Scientist: The target is a homeodomain-like protein from the fungus Gigaspora, possibly just one domain of it, and the binder is a nanobody.

Target: MSTNSQNVKGPWSSDEDSLLLNSLEEILQSAQQNKKSPQISWTAVARKVQTRSSKQCRERYINHLDCTIKKGPLTEEEQNLIRRLLRKTTSYASIASKLPGRTPLQVKNFIYREKSKESERIKSQMSISNIVNSINR

Starting nanobody: QVQLVETGGGLVQAGGSLRLSCATSGFRIRLNGLGWYRQAPGKERELVASISLLRPPHYADSVKGRFTISRDNAKNTISLEMNSLKPDDTAVYYCNIKDPRRGGKENWGQGTQVTVSS

Backbone model:
Amino acid sequence: MSTNSQNVKGPWSSDEDSLLLNSLEEILQSAQQNKKSPQISWTAVARKVQTRSSKQCRERYINHLDCTIKKGPLTEEEQNLIRRLLRKTTSYASIASKLPGRTPLQVKNFIYREKSKESERIKSQMSISNIVNSINR
Amino acid sequence: QVQLVETGGGLVQAGGSLRLSCATSGFRIRLNGLGWYRQAPGKERELVASISLLRPPHYADSVKGRFTISRDNAKNTISLEMNSLKPDDTAVYYCNIKDPRRGGKENWGQGTQVTVSS
């Protein structure tokens, strides 16, 4: 009785990962046996995991357990592709679909880092402008 | 115990087509990372195509638009449809399965030779 029934935070345990993967297998196998289109109810997955929300379960699988994910930093080529695609869409999922092995989260983190760098560059330019104006006085 | 057997390789003229198949036994492929790799003589093994449960298929730049990876979870098979083949596609092709329950541990087939003549 010491924990909330949902939304535990922090690192996922191996037991939680196993519950997630077992639930996914059960859901998809049942759909196949009933000749239904394979759809994943992340609510059903979360019910089996019990300690994480449906959103947390989906994000855990998509960003961490999927074995086709590239680990490590984005290459320069990948970074340039993201910059080009941003001219056409702001959907992280749409952009990630054009980047082999990269997740929407990896794309999002890069874009936020880029926005932060631009904000810092603008602040530096304003500070330099103030110094120049002071010198000219 | 876990076995991956590739079929469908052979000799084909440039511009032709082949369909590779990988029969798996000893486990289900549904949640696994699935892929086709190739290795030409004197070169490093390279990823050709991959697919997983929720991600769209990935292809090497050299095969995009010509190759299609697919899977059949009921039959536990992975396929690679190869169209508009070029001599540069000549290699031994391997299927590969990564197991999310074992940290992405890889399982490999023995390979099938694809030879594309000009």

Where is the site?

Colleague: It spans a helical surface, including target L21, L24, E25, L28 and Y61, and loops carrying I40, D66 to K70 and P100 to T103. Numbering runs sequentially along each chain, not by an antibody scheme. All structures and effects on binding here are computed rather than measured.

Scientist: What does the binder edit L31I do in CDR1?

Colleague: It is predicted to be neutral. Leucine packs against target L21, L24 and E25. Isoleucine keeps the two leucines, loses E25 and adds a backbone hydrogen bond to target Y61. Either greasy side chain seems to suit this patch. The starting nanobody remains the working design.

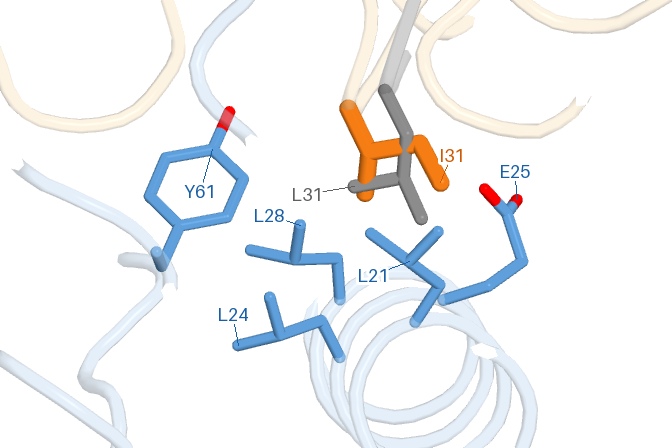
Binder edit L31I beside target L21, L24, E25, L28 and Y61, with the old side chain gray, the new one orange and target residues blue. In every panel, a dashed line is a polar contact in that particular model; the text follows the consensus of the predictions, so the two can differ.

Scientist: What about L54E, R55Q and H58F in CDR2, with D99L in CDR3?

Colleague: That is a large predicted loss, with no reliable pose. Binder L54 normally nestles against target I40, W42, Y61 and I62, while R55 contacts D66 and hydrogen-bonds to the R102 backbone. A charge in that hydrophobic cluster is plausibly costly, but the edits cannot be judged separately.

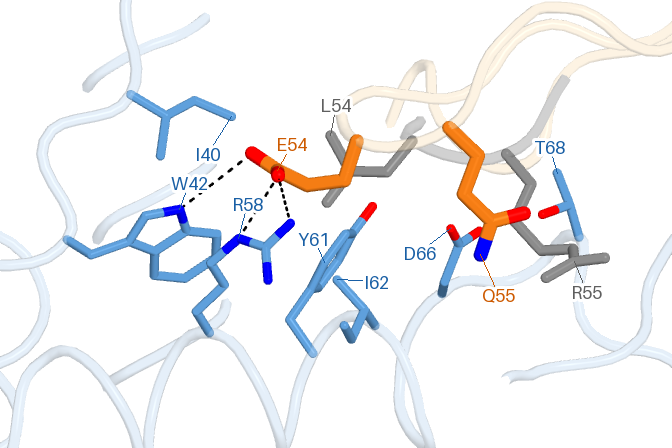
L54E and R55Q with target I40, W42, Y61, I62 and D66.

Scientist: And H58V alone?

Colleague: It is predicted to be tolerated, without improvement, so histidine stays. Both side chains rest against target P100, suggesting that this contact does not need a ring.

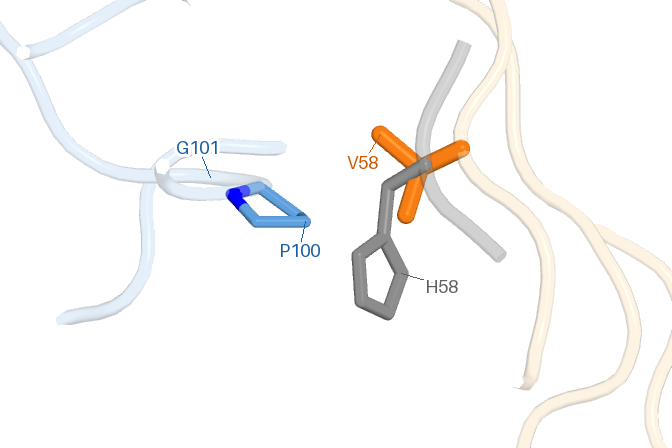
H58V with target P100 and G101.

Scientist: Suppose we combine R30N and L34M in CDR1 with S52K and L53F in CDR2?

Colleague: The set is predicted to be severely damaging, and no convincing complex forms. It removes binder R30's salt bridge to target E25 and hydrogen bond to Q32. It also puts bulkier residues where S52 bonds to target D66 and T68 and where L53 meets L28 and Y61. Any of these could matter.

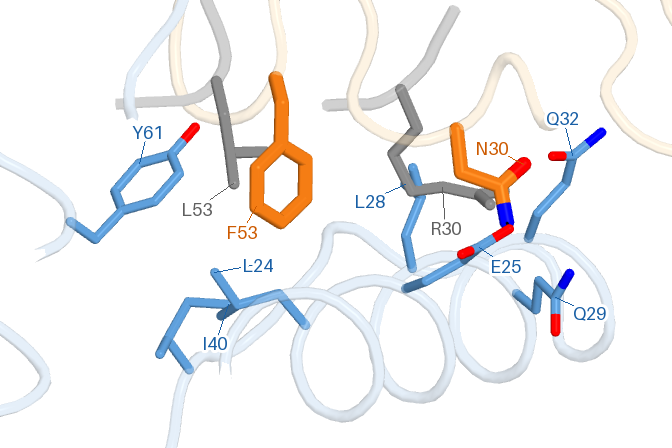
R30N and L53F with target E25, L28, Q32 and Y61.

Scientist: How does L53H fare?

Colleague: It is predicted to be deleterious. Histidine keeps target L28 but loses Y61, while binder R55 trades its D66 contact for a hydrogen bond to the target's I62 backbone. A polar ring probably fits this hydrophobic surface less well than leucine.

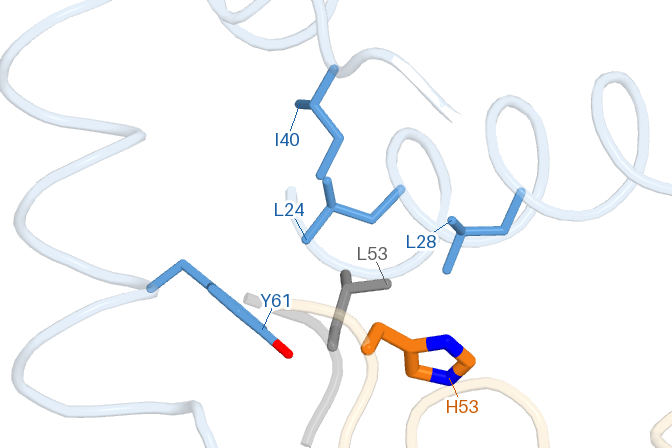
L53H with target L24, L28, I40 and Y61.

Scientist: What about R28D, R30D and L31Q in CDR1, plus D99N?

Colleague: A large loss is predicted, and the placement becomes uncertain. Two arginines near target E25 turn acidic, which could replace attraction with repulsion. Binder position 31 also turns polar beside target L21 and L24, so the cause is not isolated.

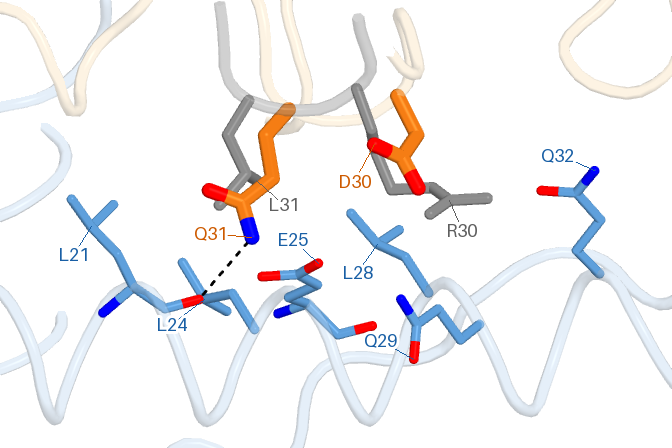
L31Q and R30D with target L21, L24, E25 and Q32.

Scientist: And L53I, R55Y and H58F, with K98V in CDR3?

Colleague: Together they are predicted to be strongly deleterious, leaving no trustworthy pose. Tyrosine lacks the charge that binder R55 holds near target D66, and valine lacks the reach of K98, which lies against target C67. Both are possible explanations. The working design is still the original.

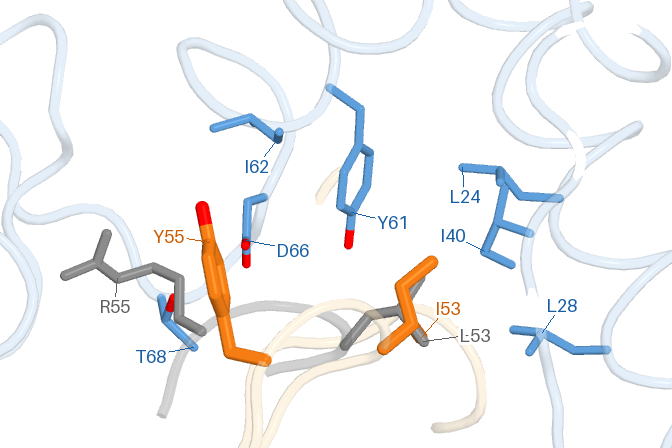
R55Y and L53I with target L28, Y61, I62 and D66.

Scientist: What does S50T do in CDR2?

Colleague: The prediction is neutral, and serine stays. Either residue only grazes target T68, so the added methyl seems to offer little. Binder S52 loses its hydrogen bond to T68 at no evident net cost.

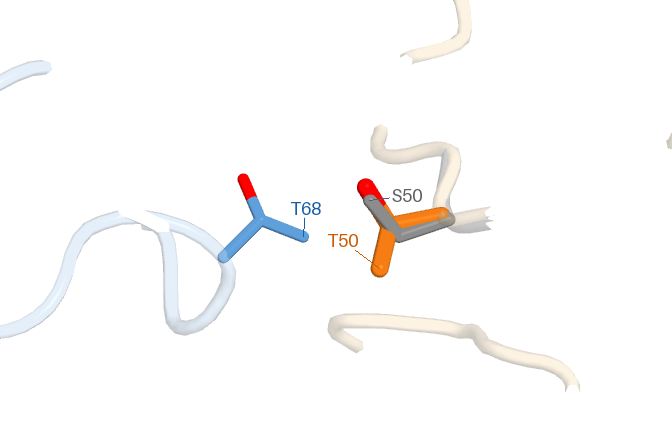
S50T with target T68.

Scientist: And S52G in the same loop?

Colleague: That is a predicted gain, and it enters the working design. Serine hydrogen-bonds to target D66 and T68, whereas glycine merely brushes T68, so the contacts do not explain the result. Extra room or backbone freedom may let the loop settle better.

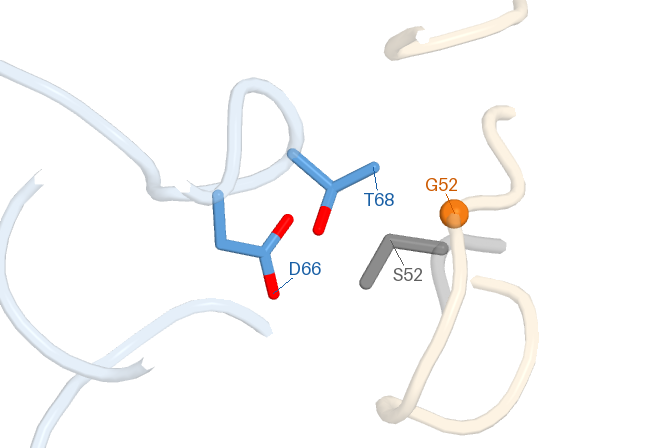
S52G with target D66 and T68.

Scientist: With that glycine in place, what about K98N?

Colleague: It is predicted to be highly damaging, with no dependable pose. Lysine packs against target C67, probably through its long carbon chain, which the short, polar asparagine cannot mimic.

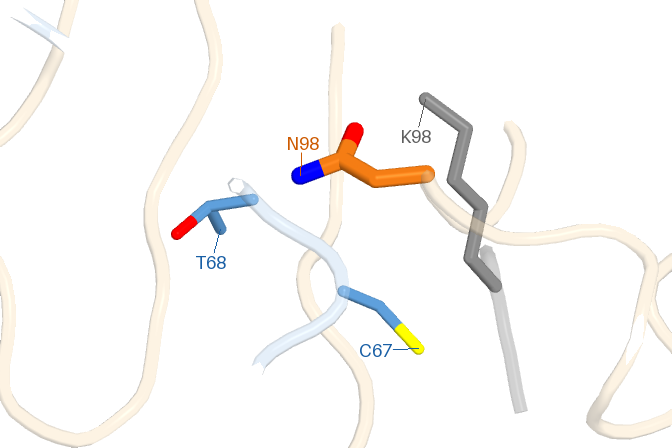
K98N with target C67 and T68.

Scientist: And K98G?

Colleague: It gives a predicted loss, though a smaller one. Glycine hardly touches target C67, again suggesting that lysine's reach matters. Why asparagine fares worse is unclear from the contacts. Lysine stays.

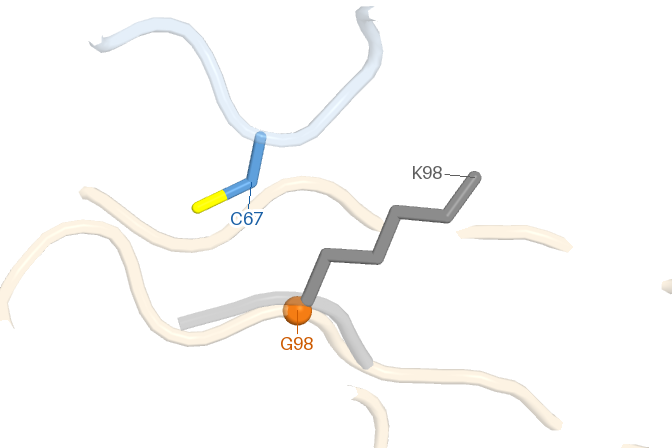
K98G with target C67.

Scientist: How about L31S, L53I, L54P and K98Q, across all three loops?

Colleague: The predicted loss is large, and the binder finds no credible position. The three original leucines cover target L21, L24, L28, I40 and Y61. Serine offers less hydrophobic surface, proline may distort CDR2, and the lysine against C67 is gone too. These effects cannot be untangled.

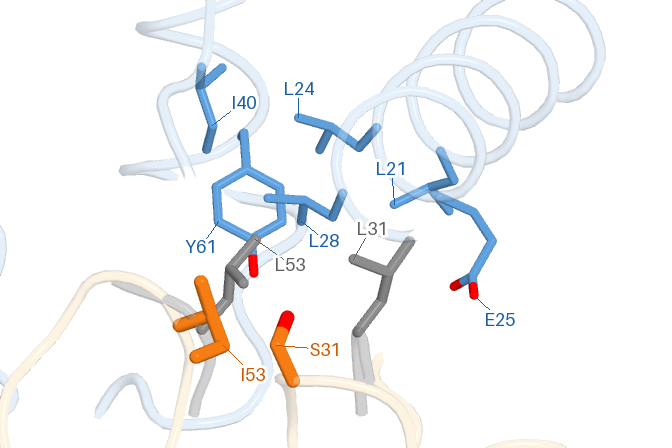
L53I and L31S with target L21, L24, L28 and Y61.

Scientist: What of R28S, R30H, R55I and K98W?

Colleague: This candidate is predicted to be severely deleterious, with its pose unresolved. In the working design, binder R28 and R30 both form salt bridges with target E25, and R55 bonds to the R102 backbone. Stripping away so much positive charge may hurt, as may the bulky tryptophan near target C67.

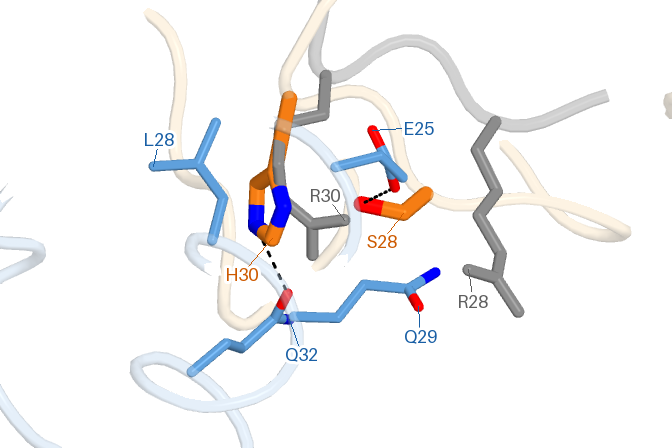
R30H and R28S with target E25, L28, Q29 and Q32.

Scientist: What happens with D99P in CDR3?

Colleague: A large predicted loss follows. Aspartate and proline both just skim target C67, but the neighbours suffer. Binder K98 and P100 lose their packing on C67, and binder R101 loses its hydrogen bond to target N22. Proline's constrained backbone probably reshapes the loop.

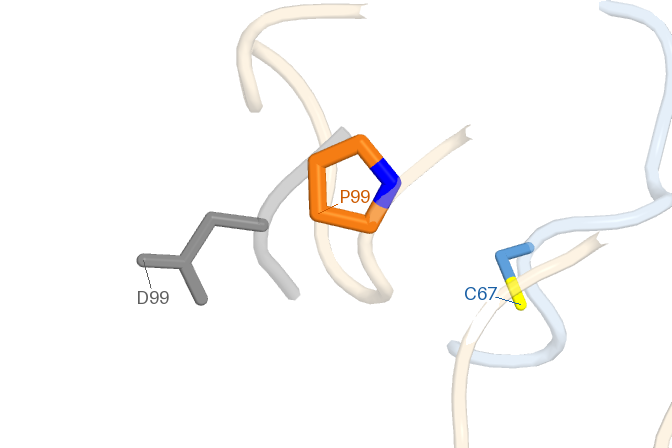
D99P with target C67.

Scientist: And H58R in CDR2?

Colleague: It is predicted to be advantageous and joins S52G in the working design. Arginine keeps the contact with target P100 and also lies against K70, while binder R55 gains a hydrogen bond to the target's I62 backbone. Those additions may outweigh the two positive charges sitting close together. The earlier valine contacted only P100, which fits a benefit from length.

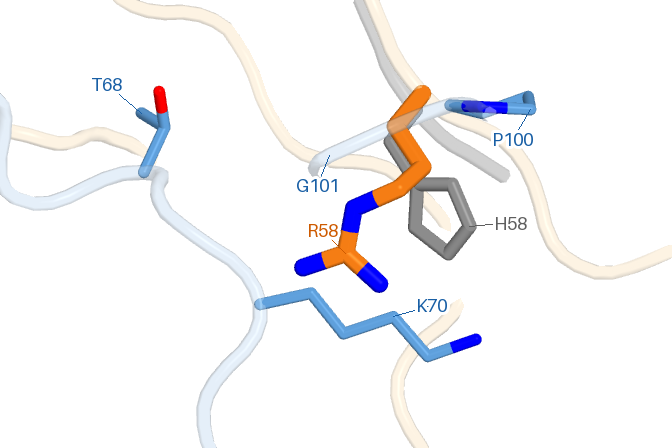
H58R with target T68, K70, P100 and G101.

Scientist: What about L31I and N32A in CDR1, S50N in CDR2 and R101F in CDR3?

Colleague: The combination is predicted to be beneficial, and all four are kept. Binder N50 packs against target T68, which serine only grazed. F101 gives up arginine's hydrogen bonds to target L21 and N22 but lays its ring against both. I31 holds target L21 and L24, and position 32 has no consistent contact before or after. Binder R28 also gains packing on target E25, and L54 on I62. Closer packing may explain the gain, but no single edit earns the credit, and L31I alone was neutral earlier.

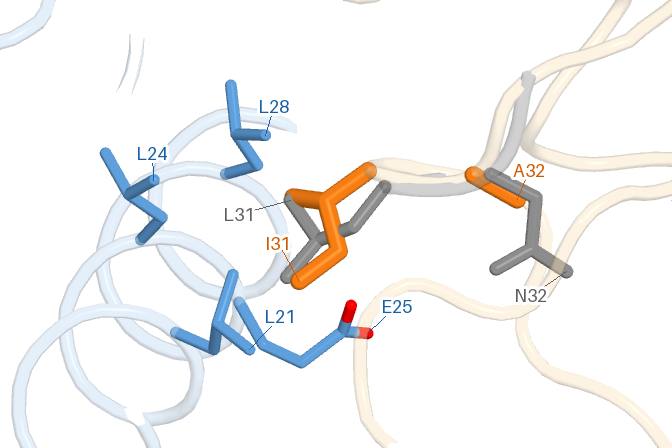
L31I and N32A with target L21, L24, E25 and L28.

Scientist: Which design is best overall?

Colleague: This one, carrying L31I, N32A, S50N, S52G, H58R and R101F. It shows a large predicted gain over the start, with a confidently modelled interface.

Final nanobody: QVQLVETGGGLVQAGGSLRLSCATSGFRIRIAGLGWYRQAPGKERELVANIGLLRPPRYADSVKGRFTISRDNAKNTISLEMNSLKPDDTAVYYCNIKDPFRGGKENWGQGTQVTVSS

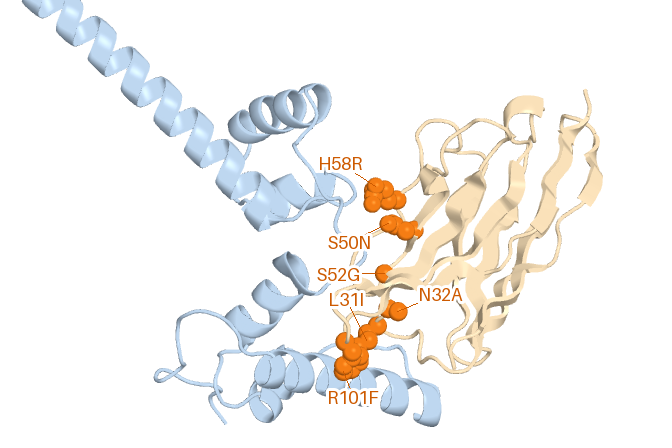
The final complex, with the target pale blue, the binder pale orange and side chains that differ from the start as orange spheres.

Scientist: So what does this target want from a binder?

Colleague: The predictions favor aliphatic side chains at binder positions 31, 53 and 54, covering target L21, L24, L28, I40, Y61 and I62. Around them, the best model has binder R30 paired with target E25, and R55 with D66 and the nearby backbone, though R30, L54 and R55 were only changed in groups. Glycine is favored at binder 52, arginine at 58 against target K70 and P100, and lysine at 98 against C67. Binder P100 and F101 cover target L21, with F101 and N50 supported only as part of a set.

The predictions argue against histidine at binder 53, short residues at 98 and proline at 99. Less specifically, they disfavor combinations that make the hydrophobic contacts polar or remove the positive charges facing target E25 and D66.